# Side-chain changes in a nanobody directed at POP5

The site on ribonuclease P/MRP protein subunit POP5 from Taphrinales poses a mixed chemical problem. Its largely helical surface sets leucines and aromatic rings among charged side chains, so a binder must cover nonpolar patches without stranding the polar groups beside them. All structures and outcomes here are computed, and none comes from an experiment.

Target sequence: MVRLKNRYILFEVLHPSTEVLSISQRQLVDMLRDEVALNFGKHGSGLLASSLHLKYYSSMTGRGILQADRAHYRLAWAALTYLKLPGQHRVSNEAIGPVIKVLGISGTIRKAEERLISVDQHQLFIQG

Starting nanobody (VHH) sequence: EVQLVESGGGLVQAGGSLRLSCVASGITISYNPLAWYRQPPGNERDWVATIIRDMPFYADSVKGRFTVSRDNAKNTLYLQMNSLEPEDTATYYCWDRDNRIWGQGTLVTVSS

Backbone model:
């Protein structure tokens, strides 16, 4: 039993085109930390400094799992939701280009992985 | 021409309440991530609260006492401050993350 309490945010990068978003896991983490600073200042950055981890990300599927501590995961969730990706721009109130969608939040990495597998299997089924 | 204008600051006794407003002109701030910061005398600006869509976020020092909200129809961000303490004395600024602009600030002084 693990006494550390974390939350795991399953997310997907959605592309409106067939172009693959070419960013590394490190670039994505850096962008997320910058977004936290832009929205929550030094205070927010300090709250997530040691707890924010990208546990999984595939540039092929655009899906990932972001870890943050239970007390502050909502800051990470917000940063992920509002993150502006390369190639994204807005026309009126609509974002054009790649966007991030949060698929679910779980208390264990196992549940996040199970949901990821379920999403991948569903995607392959409807394509097939 | 493009600006954020804070209002509602003033002198208040400890335990009192104030409501701050931040009105945008020349830009639309609807749906933008918006924040309140404060600068105590002789100190750097500190984050107070952020609203992203309808989700509010607060610094620990103000949680439970302050409420951030917005009215998109009025292009306005609000900060309701209750149970004010002398440590809340500061110039309060609004911030628009997307346009990266600050308001001019409104002074809040809390006397004991």
């Amino acid at each position: 039993m693990v006494r550390l309490k974390n939350r795991y945010i399953l997310f997907e990068v959605l592309h409106p085109s067939t172009e693959v978003l070419s960013i590394s896991q490190r670039q994505l983490v850096d962008m997320l930390r910058d977004e936290v600073a832009l929205n929550f200042g030094k205070h927010g950055s300090g709250l997530l400094a040691s707890s924010l981890h990208l546990k999984y990300y595939s540039s092929m599927t655009g899906r990932g799992i972001l870890q943050a501590d239970r007390a502050h995961y909502r800051l990470a969730w917000a940063a992920l939701t509002y993150l502006k990706l390369p190639g994204q721009h807005r026309v009126s109130n609509e974002a054009i280009g790649p966007v991030i969608k949060v698929l679910g939040i779980s208390g264990t990495i196992r549940k996040a992985e199970e949901r990821l597998i379920s999403v991948d299997q569903h995607q392959l089924f409807i394509q097939g | 021409e493009v600006q954020l204008v804070e209002s509602g600051g003033g002198l208040v006794q400890a335990g009192g309440s104030l409501r701050l407003s931040c009105v945008a002109s020349g830009i639309t701030i609807s749906y933008n991530p918006l924040a309140w910061y404060r600068q105590p005398p002789g100190n750097e600006r500190d984050w107070v609260a952020t609203i992203i869509r309808d989700m509010p976020f607060y610094a620990d020092s103000v949680k439970g006492r302050f409420t951030v909200s917005r009215d998109n129809a009025k292009n306005t961000l609000y900060l309701q401050m209750n149970s004010l303490e002398p440590e809340d004395t500061a110039t309060y600024y609004c911030w628009d993350r997307d346009n990266r602009i600050w308001g001019q600030g409104t002074l809040v002084t809390v006397s004991s």

Residues are numbered sequentially along each chain, without an antibody numbering scheme. Each round alters the binder and is compared with the baseline, the best design up to that point.

## 1. A35N and R97W

With A35N in CDR1 and R97W in CDR3, predicted binding is reduced. In the baseline, binder Ala35 grazes target Asn39, while binder Arg97 forms a salt bridge with target Glu35 and rests against Leu38 and Lys84. The variant cannot be placed reliably. Tryptophan cannot keep the bridge, but either change could be responsible.

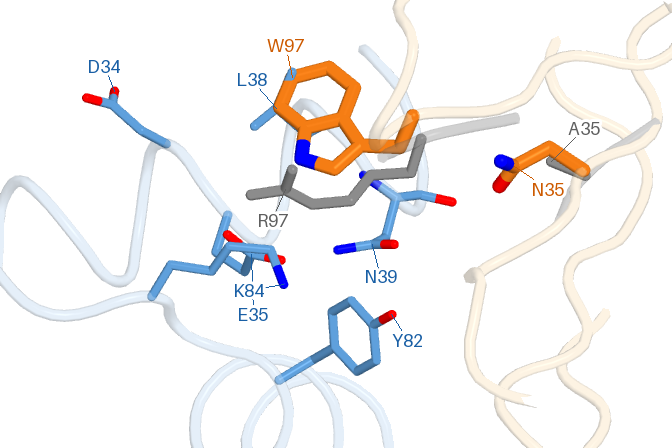
R97W and A35N laid onto the earlier pose near target Glu35, Leu38 and Asn39, with old side chains gray, new ones orange and target residues blue. Dashes in these pictures mark polar contacts in a single prediction; the text counts only contacts that most of the models share.

## 2. R97P

R97P alone also reduces predicted binding, leaving the pose uncertain. Proline has neither the charge nor the reach to pair with target Glu35, and it may also distort CDR3.

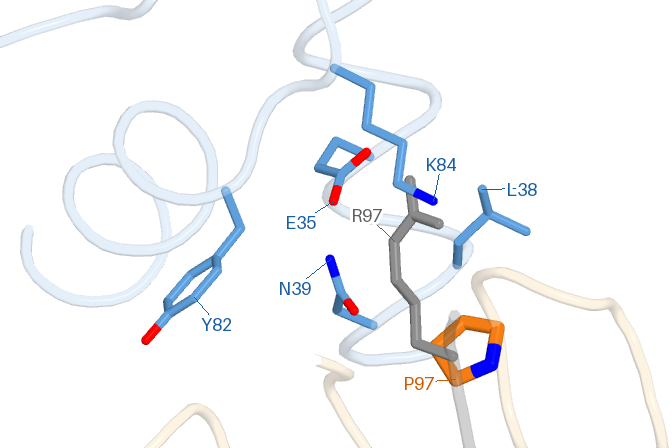
R97P beside target Glu35, Leu38 and Lys84.

## 3. F57I

Predicted binding is reduced by F57I in CDR2. Binder Phe57 lies against target Phe40, Arg74, Leu75 and Ala78, whereas the isoleucine variant has no dependable pose. Isoleucine is still nonpolar, so its shape, branched next to the backbone, may be the difficulty.

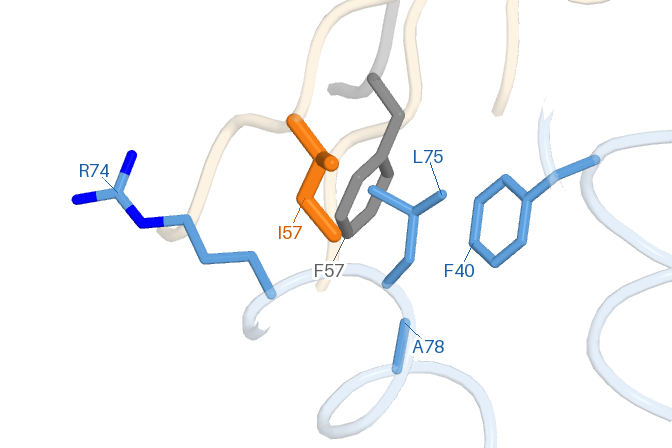
F57I among target Phe40, Arg74, Leu75 and Ala78.

## 4. F57A and D98Y

Pairing F57A with D98Y in CDR3 reduces predicted binding. Alanine removes the ring that meets target Phe40, and tyrosine removes the charge that binder Asp98 offers to target Lys84 and Arg90. The pose is unresolved, and the two effects cannot be separated.

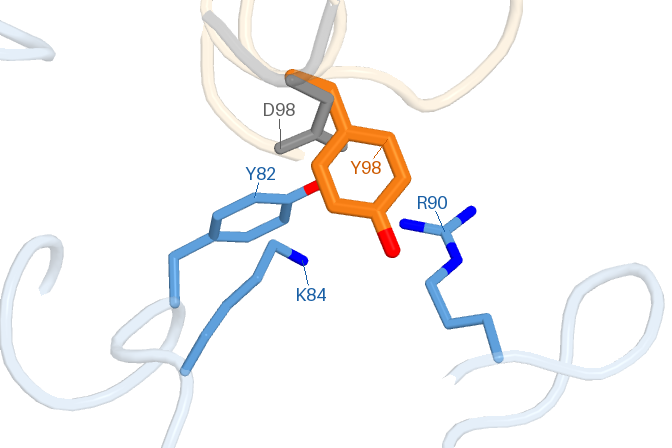
D98Y laid onto the earlier pose near target Tyr82, Lys84 and Arg90.

## 5. F57D

F57D gives reduced predicted binding and no trustworthy placement. Although target Arg74 is nearby, a short carboxylate is probably a poor neighbor for Phe40 and Leu75, which cannot replace the water it would shed.

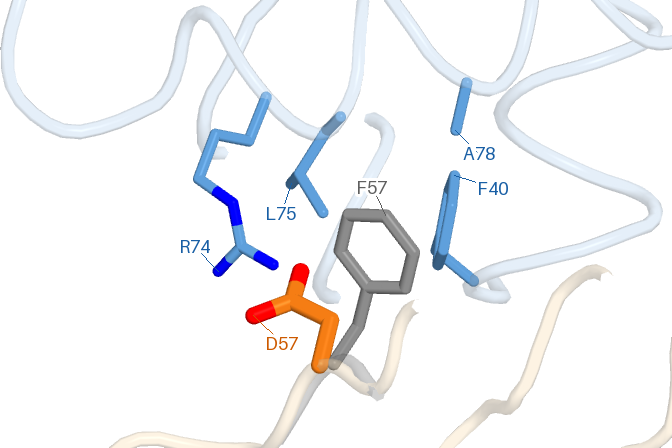
F57D laid onto the earlier pose near target Phe40, Arg74 and Leu75.

## 6. A59G and R97K

When A59G in CDR2 accompanies R97K, predicted binding is reduced. Glycine drops the methyl group that brushes target His43. Lysine keeps the charge facing target Glu35 but lacks arginine's broad hydrogen-bonding head. With the pose in doubt, neither change can be singled out.

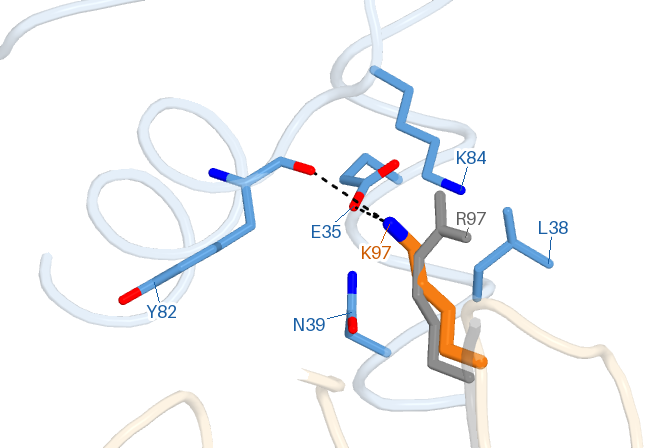
R97K beside target Glu35, Leu38 and Asn39.

## 7. F57Q

Under F57Q, predicted binding is reduced and the complex is poorly defined. Glutamine is longer than aspartate and uncharged, but its amide is likely still too polar for target Phe40 and Leu75.

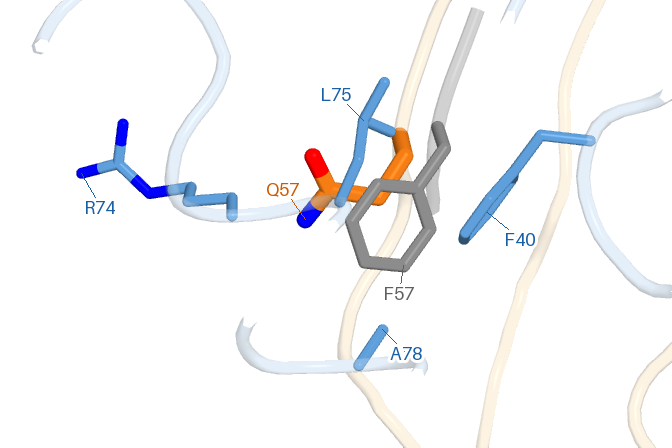
F57Q among target Phe40, Arg74, Leu75 and Ala78.

## 8. F57L and A59R

Together, F57L and A59R greatly improve predicted binding. Binder Leu57 keeps contact with target Phe40, Arg74 and Leu75, giving up Ala78. Binder Arg59 lies along target His43 and hydrogen-bonds to it, where alanine had only a marginal contact.

The framework contacts shift too. Binder Asp46 gains hydrogen bonds to the backbone of target Lys42 and His43, and binder Trp47 reaches target Leu75. Binder Tyr31 and Tyr37 lose target Asn93 and Gly41, respectively. This round cannot apportion the credit, and both changes enter the baseline.

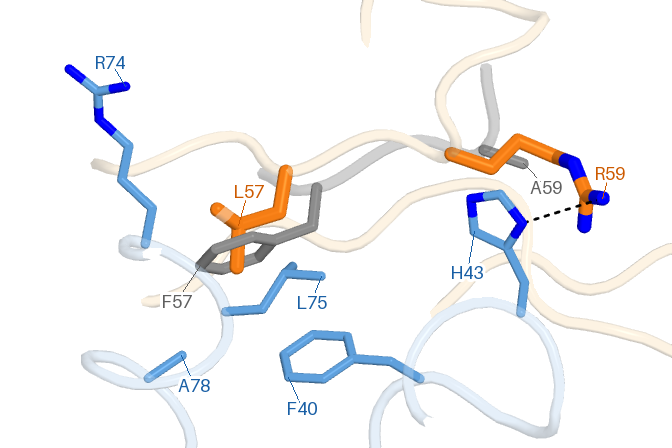
F57L and A59R with target Phe40, His43, Arg74 and Leu75.

## 9. L57K

L57K sharply reduces predicted binding, and no reliable pose remains. Lysine plausibly fails by bringing a positive charge to the nonpolar patch that leucine covers, close to target Arg74.

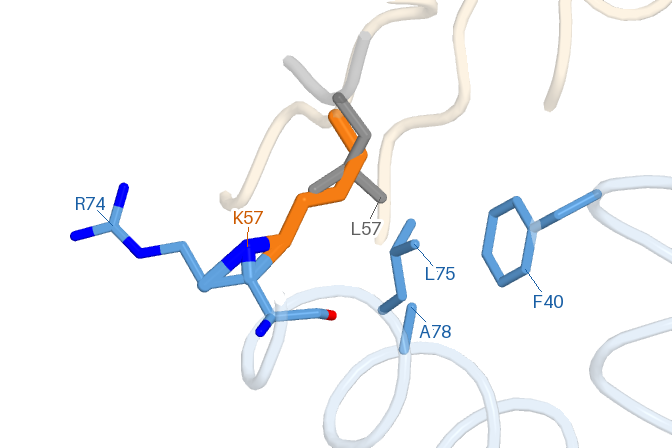
L57K among target Phe40, Arg74 and Leu75.

## 10. I52T and L57S

Predicted binding is greatly reduced when I52T and L57S are combined in CDR2. Binder Ile52 had met target Tyr82, and Leu57 the patch around target Phe40. The pose becomes uncertain. Both replacements are smaller and more polar, so either could weaken nonpolar packing.

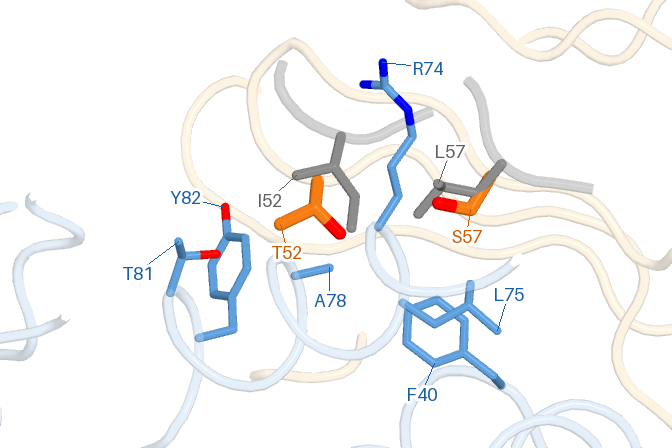
L57S and I52T near target Phe40, Leu75 and Tyr82.

## 11. R97Y

For R97Y, predicted binding is strongly reduced. In this baseline, binder Arg97 pairs with target Glu35 and touches Leu38 and Tyr82. The variant has no settled placement, suggesting that a neutral ring cannot stand in for the salt bridge.

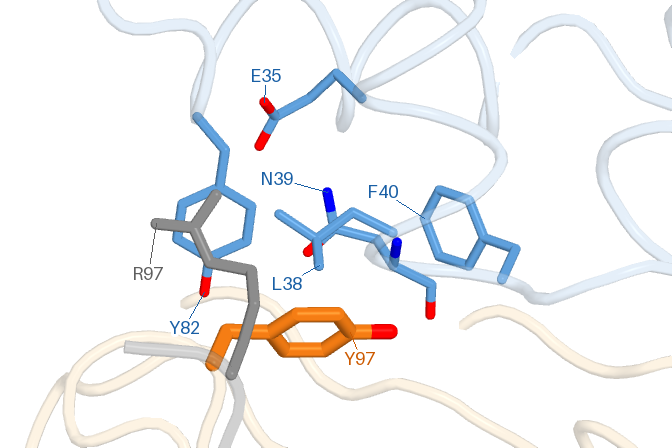
R97Y laid onto the earlier pose near target Glu35, Leu38 and Tyr82.

## 12. R59A

Reverting with R59A reduces predicted binding by a large margin. Alanine still touches target His43 but cannot hydrogen-bond through its side chain. Binder Asp46 also loses both bonds to the target backbone, although binder Arg97 gains contact with target Asn39. Because Leu57 stays, this round isolates Arg59 as a major contributor, perhaps through steadying the neighboring framework contacts.

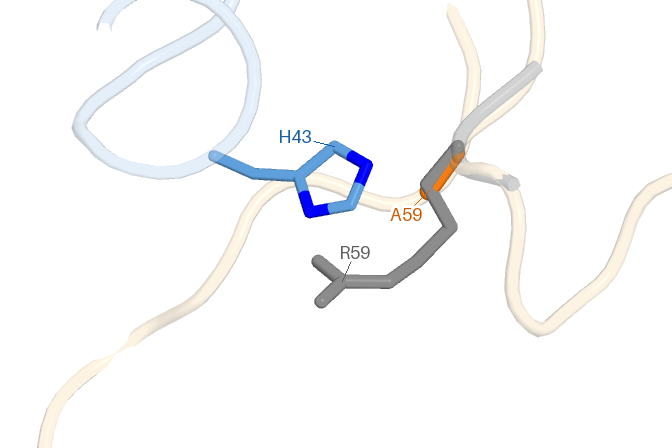
R59A beside target His43.

## 13. R53M

R53M in CDR2 improves predicted binding. Binder Arg53 had no persistent partner, whereas methionine settles against target Trp77, Ala78, Thr81 and Tyr82. A flexible, uncharged chain appears to suit this largely nonpolar helix face. Binder Tyr37 regains its hydrogen bond to the backbone of target Gly41, while binder Trp95 loses packing with target Leu38. Met53 is carried forward.

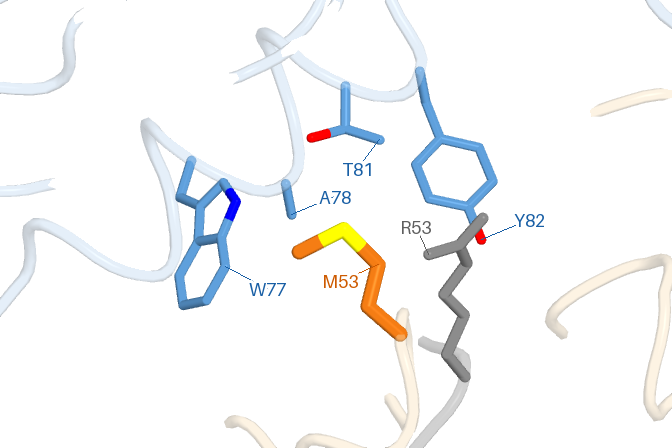
R53M with target Trp77, Ala78, Thr81 and Tyr82.

## 14. R100L

Predicted binding is reduced with R100L in CDR3. Binder Arg100 reaches target Leu38, but the shorter leucine finds no lasting contact, so length may matter more than hydrophobicity here. Among other shifts, binder Met53 loses target Trp77, and binder Tyr37 moves its hydrogen bond from the backbone of target Gly41 to that of Asn39.

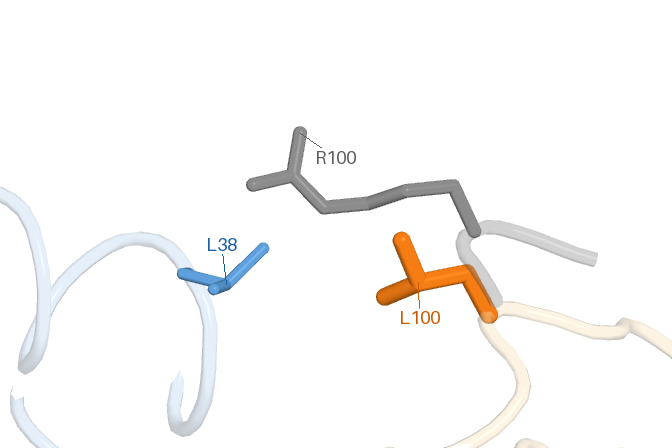
R100L near target Leu38.

## 15. L57V

L57V leaves predicted binding greatly reduced and the pose undetermined. Valine is shorter than leucine and, like isoleucine, branches next to the backbone. It probably cannot span target Phe40, Arg74 and Leu75 as leucine and phenylalanine do.

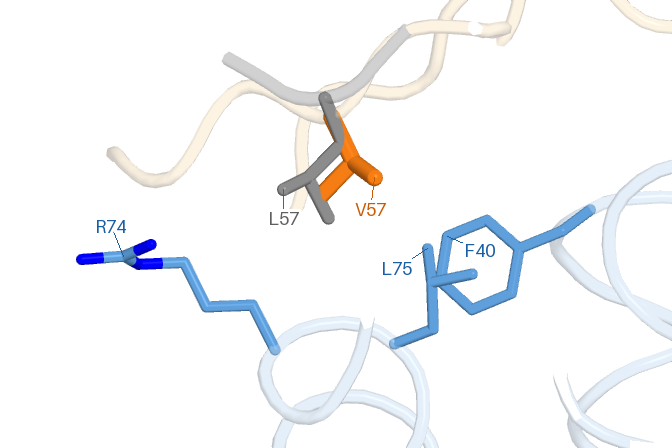
L57V among target Phe40, Arg74 and Leu75.

## 16. M55V

M55V in CDR2 reduces predicted binding. Binder Met55 lies across target Arg74 and Trp77, while valine only skims Arg74. Binder Met53 also loses target Trp77 and Ala78, which suggests that the two methionines support each other on this helix.

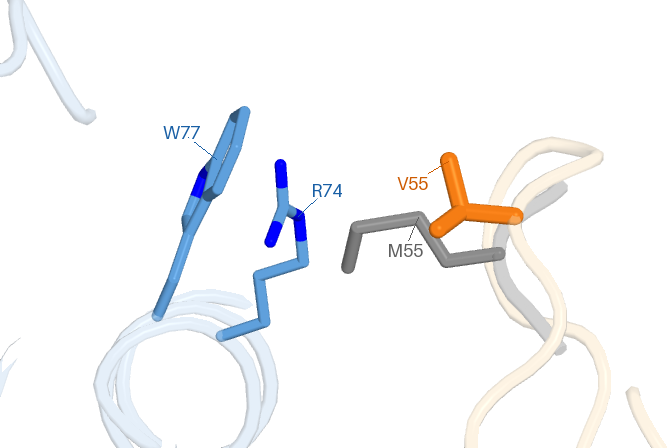
M55V near target Arg74 and Trp77.

## 17. P33R

With P33R in CDR1, predicted binding is essentially unchanged. Arginine keeps proline's contact with target Tyr82 and adds a salt bridge to target Glu35, but it also approaches the positive target Arg90. Attraction and repulsion may cancel. The baseline keeps Pro33.

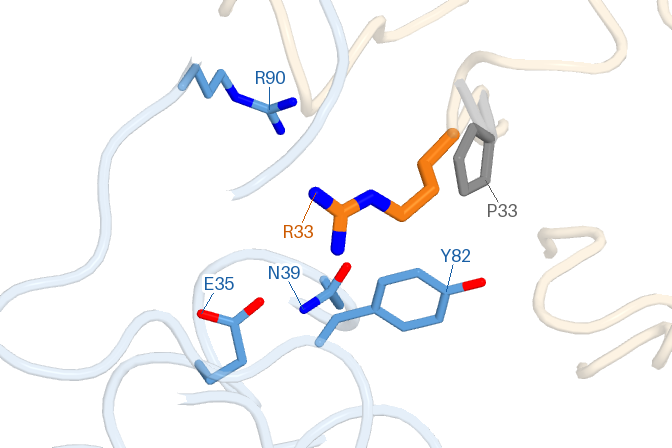
P33R among target Glu35, Tyr82 and Arg90.

## 18. W95F

After W95F in CDR3, predicted binding is improved. Binder Trp95 makes only a glancing contact with target Leu38 in this baseline, whereas phenylalanine sits against it, presumably because the smaller ring fits more easily. Binder Thr50 gains contact with target Phe40, and binder Asp60 with target His43. Phe95 is retained.

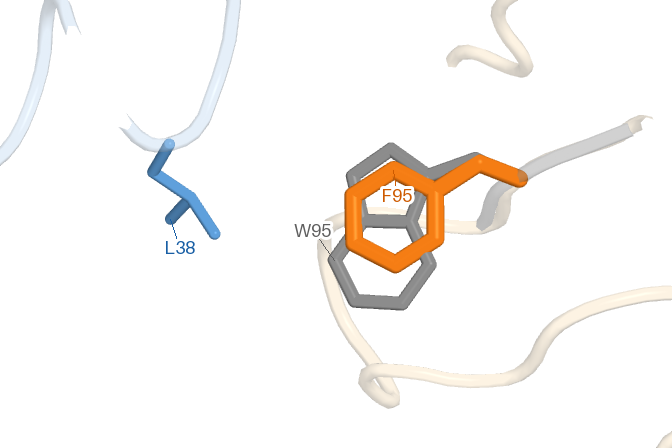
W95F beside target Leu38.

## What the target asks of a binder

The best design carries R53M, F57L, A59R and W95F. Its predicted binding is greatly improved over the start, and its interface is modelled with confidence.

Final sequence: EVQLVESGGGLVQAGGSLRLSCVASGITISYNPLAWYRQPPGNERDWVATIIMDMPLYRDSVKGRFTVSRDNAKNTLYLQMNSLEPEDTATYYCFDRDNRIWGQGTLVTVSS

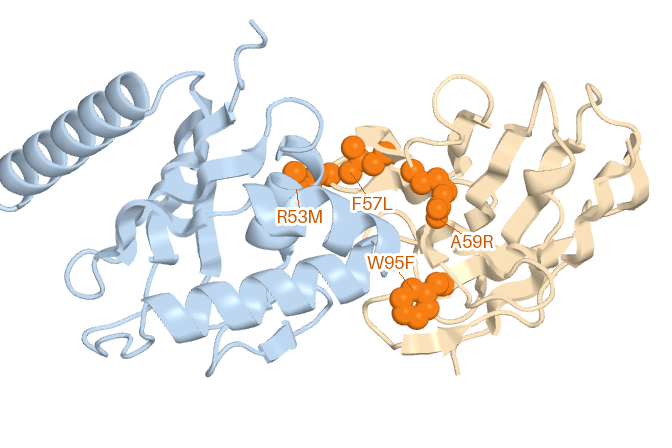
The final complex, with the target pale blue, the binder pale orange and side chains that differ from the start as orange spheres.

The predictions favor nonpolar side chains of suitable shape along CDR2. Binder position 57 takes leucine or phenylalanine against target Phe40 and Leu75, and methionines at 53 and 55 cover the helix around target Trp77. In CDR3, phenylalanine at 95 and a long side chain at 100 meet target Leu38.

Two binder arginines are favored as polar anchors: Arg97 at target Glu35, and Arg59 at target His43. Near the latter, the final model has framework residues Tyr37, Asp46 and Asp60 hydrogen-bonding to the target backbone.

The predictions argue against polar, charged or β-branched residues at binder position 57, against replacing Arg97, and against shortening side chains 55, 59 or 100. An added salt bridge may bring no predicted benefit when it places a like charge beside target Arg90.